The target was pyridoxamine 5'-phosphate oxidase from Streptomyces: MVQNDAFRALDRQECLRLLAKVPVGRVVYTRHALPAVLPVNFTLDPDASVVLRTSAASDLVRAIDGVVVAFEADEWHAATQSGWSVVVTGQAAVVTDPAEHDRLSESGPTSWMPIRDGVFVRIEPGMVTGREVIGARYSA

The starting binder was a 113-residue nanobody (VHH): EVQLVESGGGVVQPGGSLRLSCVASRIDYILLLIAWYRQTPGNQRDWLATISFGGNTSYADSVKGRFTVSRDNAKNTVYLQMNSLRPEDTALYYCRDFVTEYWGQGTLVTVSS

Here is the predicted structure of the unmutated complex.
């Protein structure tokens, strides 16, 4: 069997294009000195920032506003043992510009779970890293 | 039911300063995302500044450098410091909670010699 390099590092543009393909990712942050992970619906803005919608009263907002966090999204195909993962590391901030809030209310992320009193959080794409697993694409 | 209450308005000379305050009517309501607006007769309300719970701010170009929004989370109070006031700053000033979309009655600022 010919050895196959099944892992490929993705550049920034590849990562951003892949992020646009899925509706859910995970925010990774620190809460009470412990790691916390929260699945969220998100979209990408044209400036490559990750935008999520959450409750203004949530512990998430209090923990991450003005703080550097990680955001991860992925997609996997078990039948071909292939897929990708992308991590965005950057500062999270609540959207404070009313024009941006209104625009995101019309065209930004929607939550699959009910959110009353929603606000938007933007994660700047400071560091974007990703990997692709190229599974059995050359196998029977 | 929650109401936002503005205070600190008054009459001031051009070049003067005022500090407005915004509080909630209920002690258990935490101000999270608060914006200041102003309105002159016959016009729509103009956005001035916004502050998040963590202290991130944004400002309209018309007031940048003269107005400062701030907060004291221990007192659950948001402030608007207005410096170098001009006659065109005469308006009714409101705070707005993006969460509830409530507007208060406003506090009047008059800048005149």
């Amino acid at each position: 069997m010919v050895q196959n390099d099944a892992f490929r590092a993705l550049d920034r543009q590849e990562c951003l294009r892949l992020l646009a393909k899925v509706p859910v990712g995970r925010v990774v942050y620190t809460r009470h000195a412990l790691p916390a992970v929260l699945p969220v619906n998100f979209t990408l803005d044209p400036d490559a920032s990750v935008v999520l919608r959450t409750s203004a009263a949530s512990d998430l907002v209090r923990a991450i506003d003005g703080v550097v966090v990680a955001f991860e999204a992925d997609e996997w195909h078990a039948a071909t043992q292939s897929g990708w993962s992308v991590v965005v590391t950057g500062q999270a901030a609540v959207v404070t510009d009313p024009a941006e809030h209104d625009r995101l209310s019309e065209s930004g992320p929607t939550s699959w779970m009910p959110i009353r009193d929603g606000v938007f959080v933007r994660i700047e794409p400071g560091m974007v890293t990703g990997r692709e697993v190229i599974g059995a694409r050359y196998s029977a | 039911e929650v109401q936002l209450v503005e205070s600190g308005g008054g009459v001031v000379q051009p070049g003067g300063s005022l500090r407005l305050s915004c509080v909630a009517s209920r002690i258990d309501y935490i101000l999270l995302l608060i914006a200041w607006y102003r309105q002159t007769p016959g016009n729509q309300r103009d956005w001035l500044a916004t502050i998040s719970f963590g202290g991130n701010t944004s400002y309209a170009d018309s007031v940048k450098g003269r107005f400062t929004v701030s907060r004291d989370n221990a007192k659950n109070t948001v402030y608007l410091q207005m410096n170098s006031l001009r006659p065109e700053d005469t308006a009714l000033y409101y705070c707005r909670d993006f969460v509830t979309e409530y507007w208060g009655q406003g506090t009047l600022v008059t800048v005149s010699s």

The site centred on the target's stretch from Ala93 to Asp102, which runs from a strand through a loop into a helix. Around it lay Ala56, Ala57, Asp65 and Asp117 in loops, and Arg62 in a helix. Numbering is sequential along each chain and follows no antibody scheme. All structures and outcomes here were computed, not measured. Each design was one substitution on the best sequence so far, called the parent.

The first design was Ser58→Pro in the binder's CDR2, where serine hydrogen-bonded to the target's Thr96 and rested against it. Computed binding went down, and the parent stayed. The variant could not be placed reliably on the target, but losing the hydroxyl and constraining the backbone are both plausible causes.

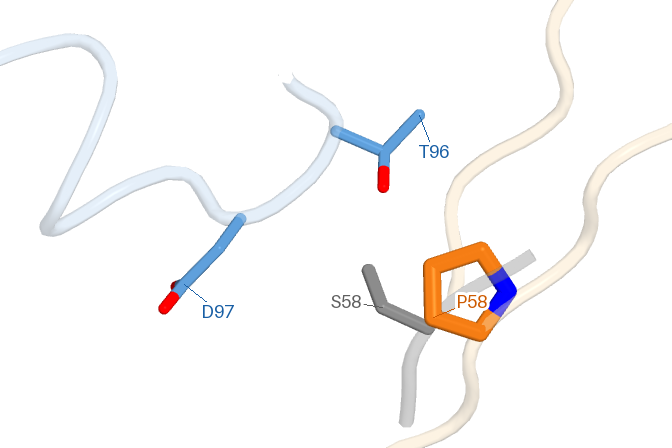
Ser58→Pro beside the target's Thr96 and Asp97, with the old side chain gray, the new one orange and target residues blue. Each close-up shows one of several predicted models, with close polar atoms joined by dashes; the discussion ignores those that don't recur across predictions.

Asn56→Asp changed a CDR2 residue that only grazed the target's Asp65, Ala93 and Thr96. This lowered computed binding and was dropped. No dependable pose emerged, though a negative charge so near Asp65 may have been repelled.

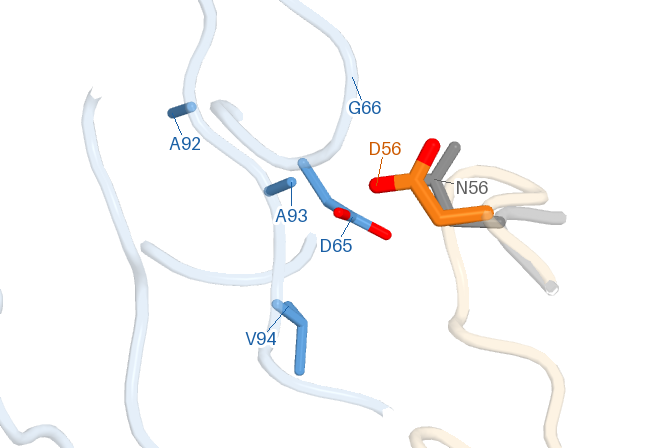
Asn56→Asp with the target's Asp65, Gly66, Ala93 and Val94.

In CDR1, Leu32→Tyr replaced a side chain in faint contact with the target's Ala56, Ala57 and Arg62. Computed binding went up, and this design became the parent. Tyrosine lay against both alanines, probably because its longer, flat side chain could cover a surface that leucine hardly reached.

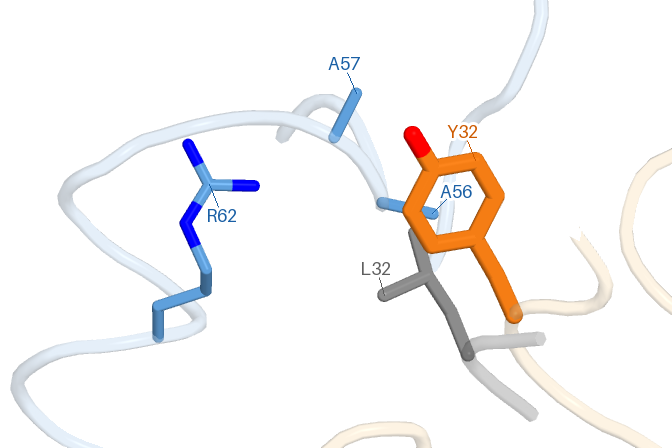
Leu32→Tyr with the target's Ala56, Ala57 and Arg62.

Next came Asn56→Thr, where the parent's asparagine brushed the target's Asp65, Ala93, Val94 and Thr96. Computed binding rose, so Thr56 was carried forward with Tyr32. Threonine hydrogen-bonded to Asp65 and packed against Thr96. A neutral hydroxyl donor with a methyl group apparently suited these neighbours better than a loosely engaged amide or a carboxylate.

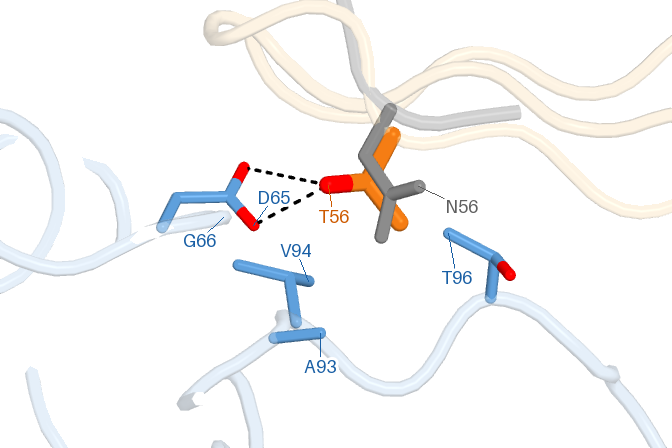
Asn56→Thr among the target's Asp65, Ala93, Val94 and Thr96.

Gly54→Ser added a side chain at a CDR2 position that lightly touched the target's Asp65. Computed binding went down, and glycine was kept. The serine both hydrogen-bonded to Asp65 and pressed against it, but the binder's Ser52 lost its packing with the target's Val94. The loop may depend on glycine's small size or backbone freedom more than it benefits from another hydrogen bond.

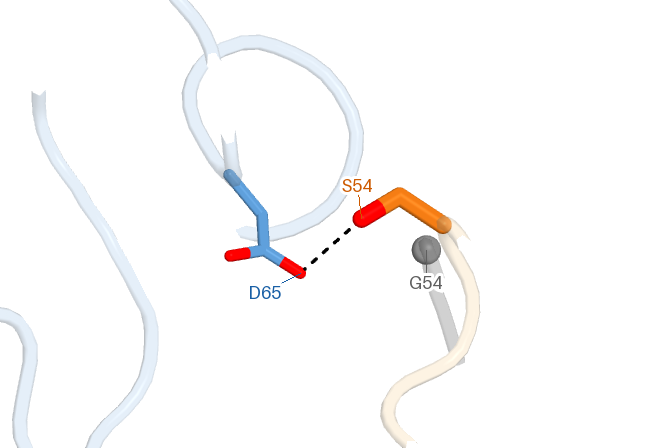
Gly54→Ser next to the target's Asp65.

In CDR3, Phe98→Leu exchanged a ring that sat against the target's Pro98 and His101. Computed binding went up, making this the new parent. Leucine still contacted Pro98, and its backbone hydrogen-bonded to His101. The binder's Arg96 gained a salt bridge to the target's Asp102, although its Glu101 also came near that like charge and its Ser58 lost a hydrogen bond to the target's Thr96 backbone. The smaller side chain may have let CDR3 settle more closely against the helix.

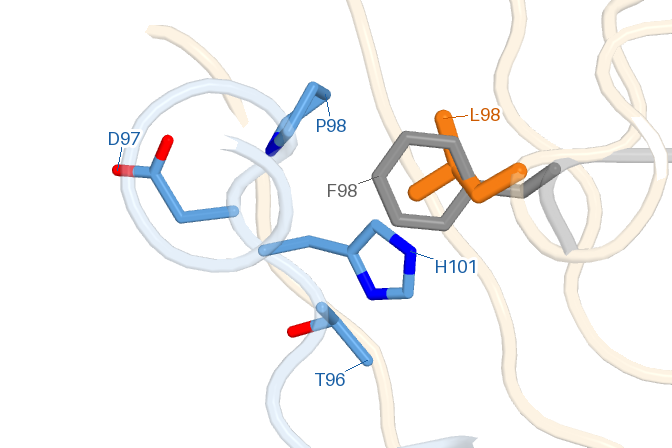
Phe98→Leu with the target's Thr96, Asp97, Pro98 and His101.

Ser52→Thr put an extra methyl on a CDR2 residue that hydrogen-bonded to the target's Asp65 and leaned on Val94. The result was a fall in computed binding, so serine stayed. Threonine retained the Val94 contact but not the hydrogen bond, and the binder's Thr56 stopped packing against the target's Thr96. Branching probably made the hydroxyl harder to position.

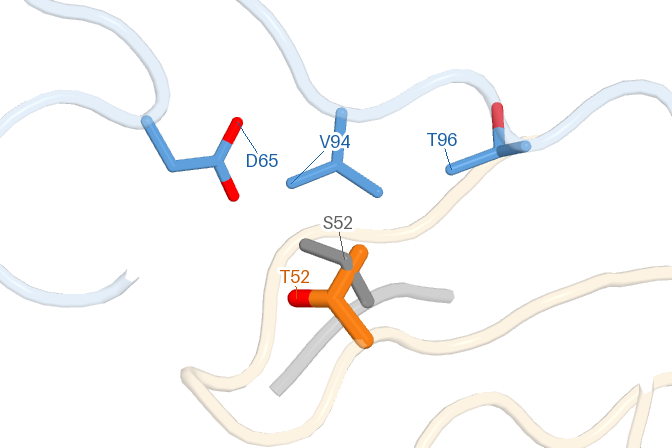
Ser52→Thr with the target's Asp65, Val94 and Thr96.

Thr50→Pro altered a CDR2 residue that packed against the target's Thr96 and hydrogen-bonded to its backbone. Computed binding went down sharply, and the design was set aside. There was no trustworthy pose to inspect. Proline lacks both a hydroxyl and a backbone NH, so it may have removed that bond and distorted the binder's strand.

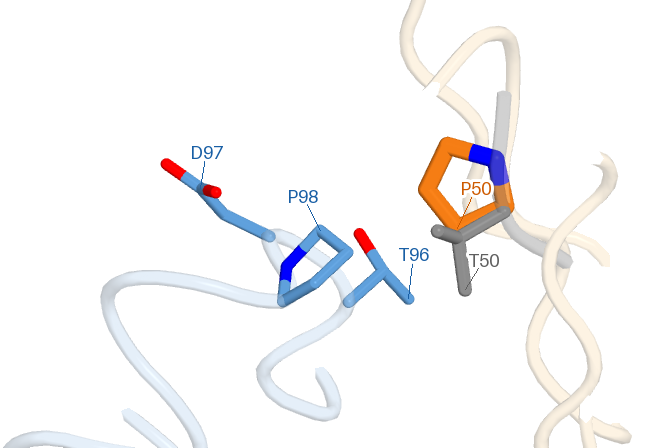
Thr50→Pro near the target's Thr96, Asp97 and Pro98.

With Gly54→Pro, the substitution again fell on the glycine that skimmed the target's Asp65. Computed binding dropped far below that of the parent, which was retained. Proline contacted the target's Val61 and Asp65, while the binder's Thr56 lost its packing on the target's Thr96. As with serine here, a local gain came with a loss nearby, suggesting that the loop's shape relied on glycine.

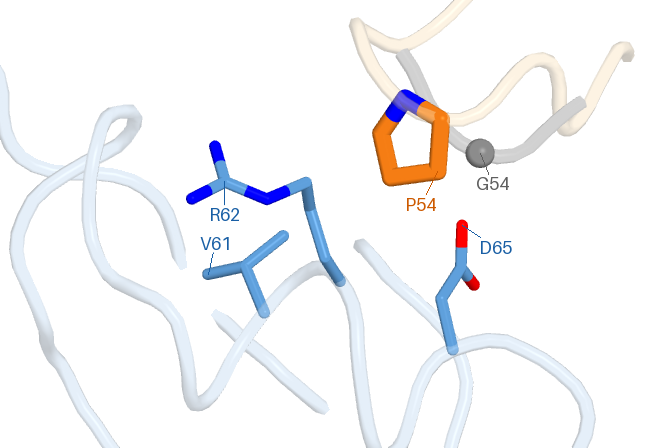
Gly54→Pro with the target's Val61, Arg62 and Asp65.

Tyr32→Leu restored the original CDR1 residue in place of the ring covering the target's Ala56 and Ala57. Computed binding went down a long way, and tyrosine remained. Leucine reached only Ala56. Elsewhere, the binder lost Thr56's packing, Arg96's salt bridge and Leu98's backbone hydrogen bond, so the ring may have helped seat the other two CDRs.

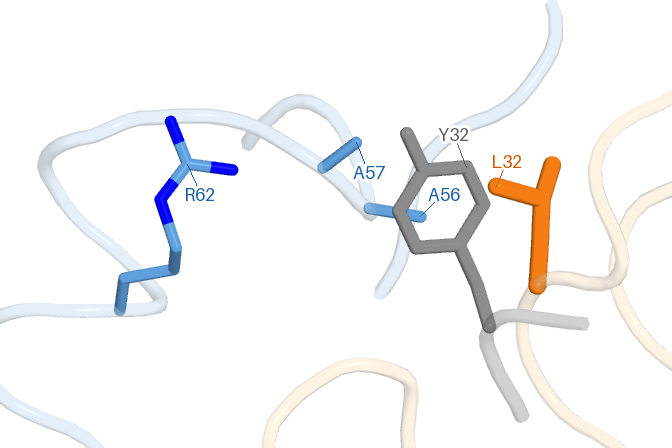
Tyr32→Leu with the target's Ala56, Ala57 and Arg62.

Ser52→Pro replaced the serine that bonded to the target's Asp65 and touched Val94. A large fall in computed binding left the parent in place. Proline packed against the target's Val94 and Thr96, but neither it nor the binder's Thr56 hydrogen-bonded to Asp65. Thr56 also lost its packing, and the binder's Leu33 shifted from the target's Val94 to Val119. Both replacements for Ser52 thus gave up the bond to Asp65, which probably mattered.

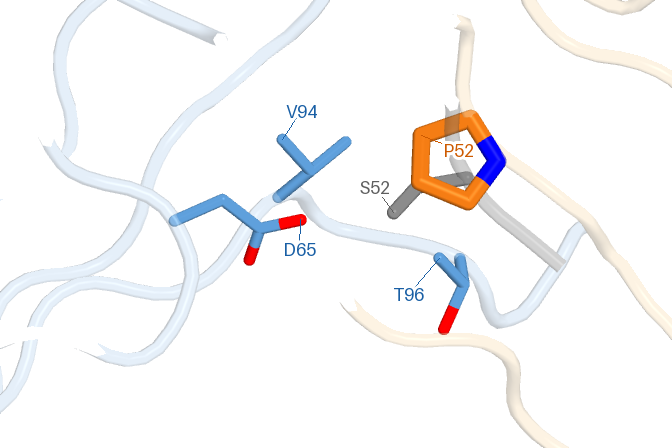
Ser52→Pro with the target's Asp65, Val94 and Thr96.

Tyr29→Ser involved a CDR1 residue with no consistent target contact. Computed binding declined, and Tyr29 was kept. Serine made no lasting contact either, but the binder's Thr56 no longer packed against the target's Thr96, and its Glu101 no longer lay near the target's Asp102. Direct contacts do not explain this result; an effect on loop shape is possible.

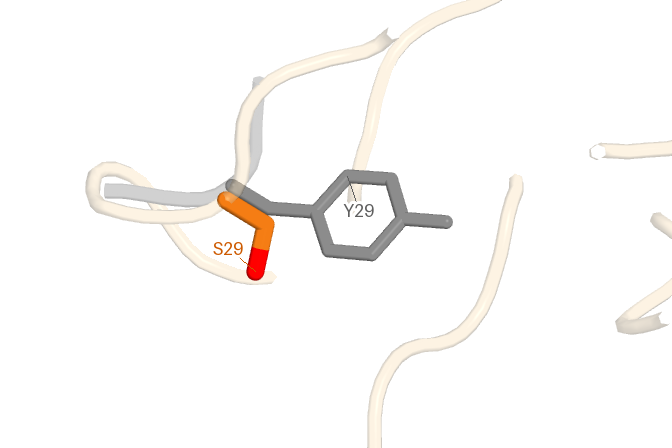
Tyr29→Ser, with no target residue close enough to be drawn.

Leu98→Tyr changed the CDR3 residue that touched the target's Pro98 and bonded through its backbone to His101. This sent computed binding down, so leucine stayed. Tyrosine packed against both residues without that bond, and the binder's Arg96 and Glu101 lost their contacts with the target's Asp102. The binder did gain hydrogen bonds from Tyr32 to the target's Arg62 and from the Gly54 backbone to its Asp65, plus Ser58 packing on its Thr96. Since phenylalanine also trailed leucine, an aromatic ring here probably seated CDR3 less well.

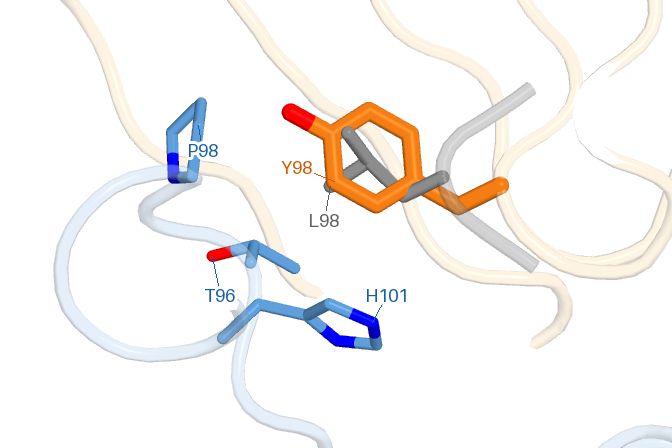
Leu98→Tyr with the target's Thr96, Pro98 and His101.

Arg96→Phe swapped the CDR3 residue that formed the salt bridge with the target's Asp102. Computed binding was about the same, and the parent was kept. Phenylalanine found no steady contact, and the binder's Glu101 was no longer near Asp102. An attraction and a repulsion may have disappeared together, or the bridge may have been worth little.

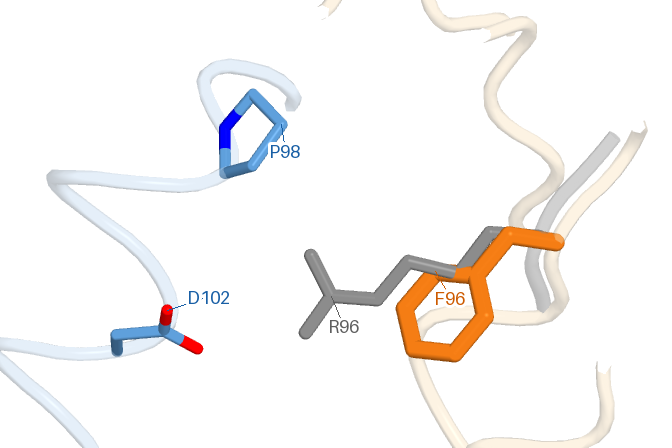
Arg96→Phe with the target's Pro98 and Asp102.

Glu101→Lys reversed the charge of the CDR3 residue lying near the target's Asp102. Computed binding held roughly level, so the substitution was not adopted. Lysine formed a salt bridge with Asp102, but the binder's Arg96 lost its own, and its Leu33 came off the target's Val94. One bridge seems simply to have replaced another.

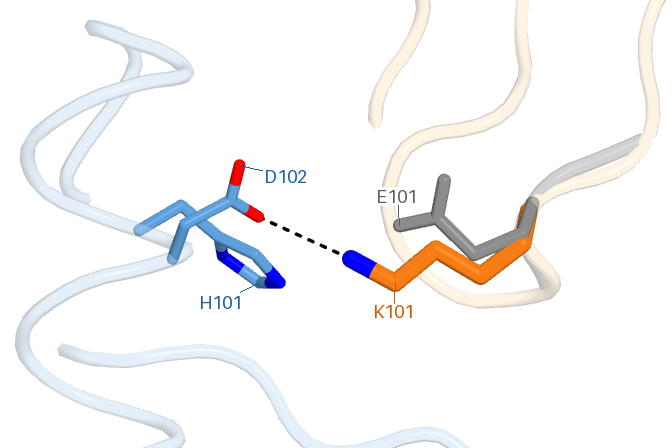
Glu101→Lys with the target's His101 and Asp102.

The best design overall was Leu32→Tyr/Asn56→Thr/Phe98→Leu, with a confidently predicted interface and computed binding far above the start: EVQLVESGGGVVQPGGSLRLSCVASRIDYILYLIAWYRQTPGNQRDWLATISFGGTTSYADSVKGRFTVSRDNAKNTVYLQMNSLRPEDTALYYCRDLVTEYWGQGTLVTVSS

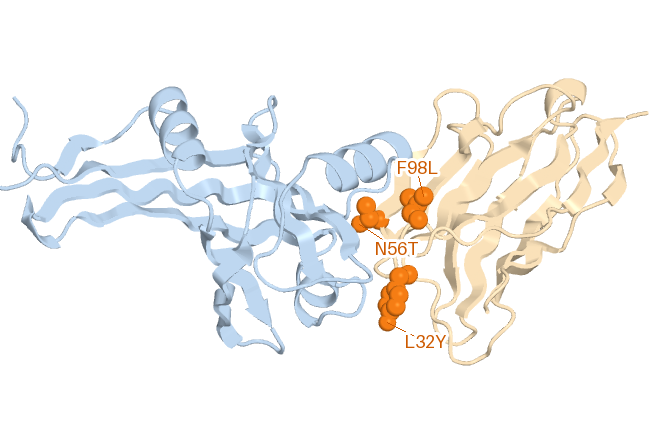
The whole final complex, with the target pale blue, the binder pale orange and the side chains that differ from the start as orange spheres.

For this target, the predictions favored tyrosine at binder position 32 to cover the target's Ala56 and Ala57, and leucine over an aromatic ring at 98, against the target's Pro98 and His101. In CDR2 they favored small hydroxyl side chains, with Ser52 and Thr56 bonding to the target's Asp65, Thr50 and Ser58 bonding to its Thr96, and glycine left at 54. The binder's Leu33, Trp47, Phe53 and Val99 packed against the target's Val94, Pro98, Arg62 and Asp117 respectively, though none was varied.

The predictions argued against proline at binder positions 50, 52, 54 and 58, a negative charge at 56, branching at 52 and trimming Tyr29 to serine. Rearranging the charges facing the target's Asp102 made little difference, and new contacts did not raise computed binding when they disturbed the hold of Ser52 or Thr56 on the target.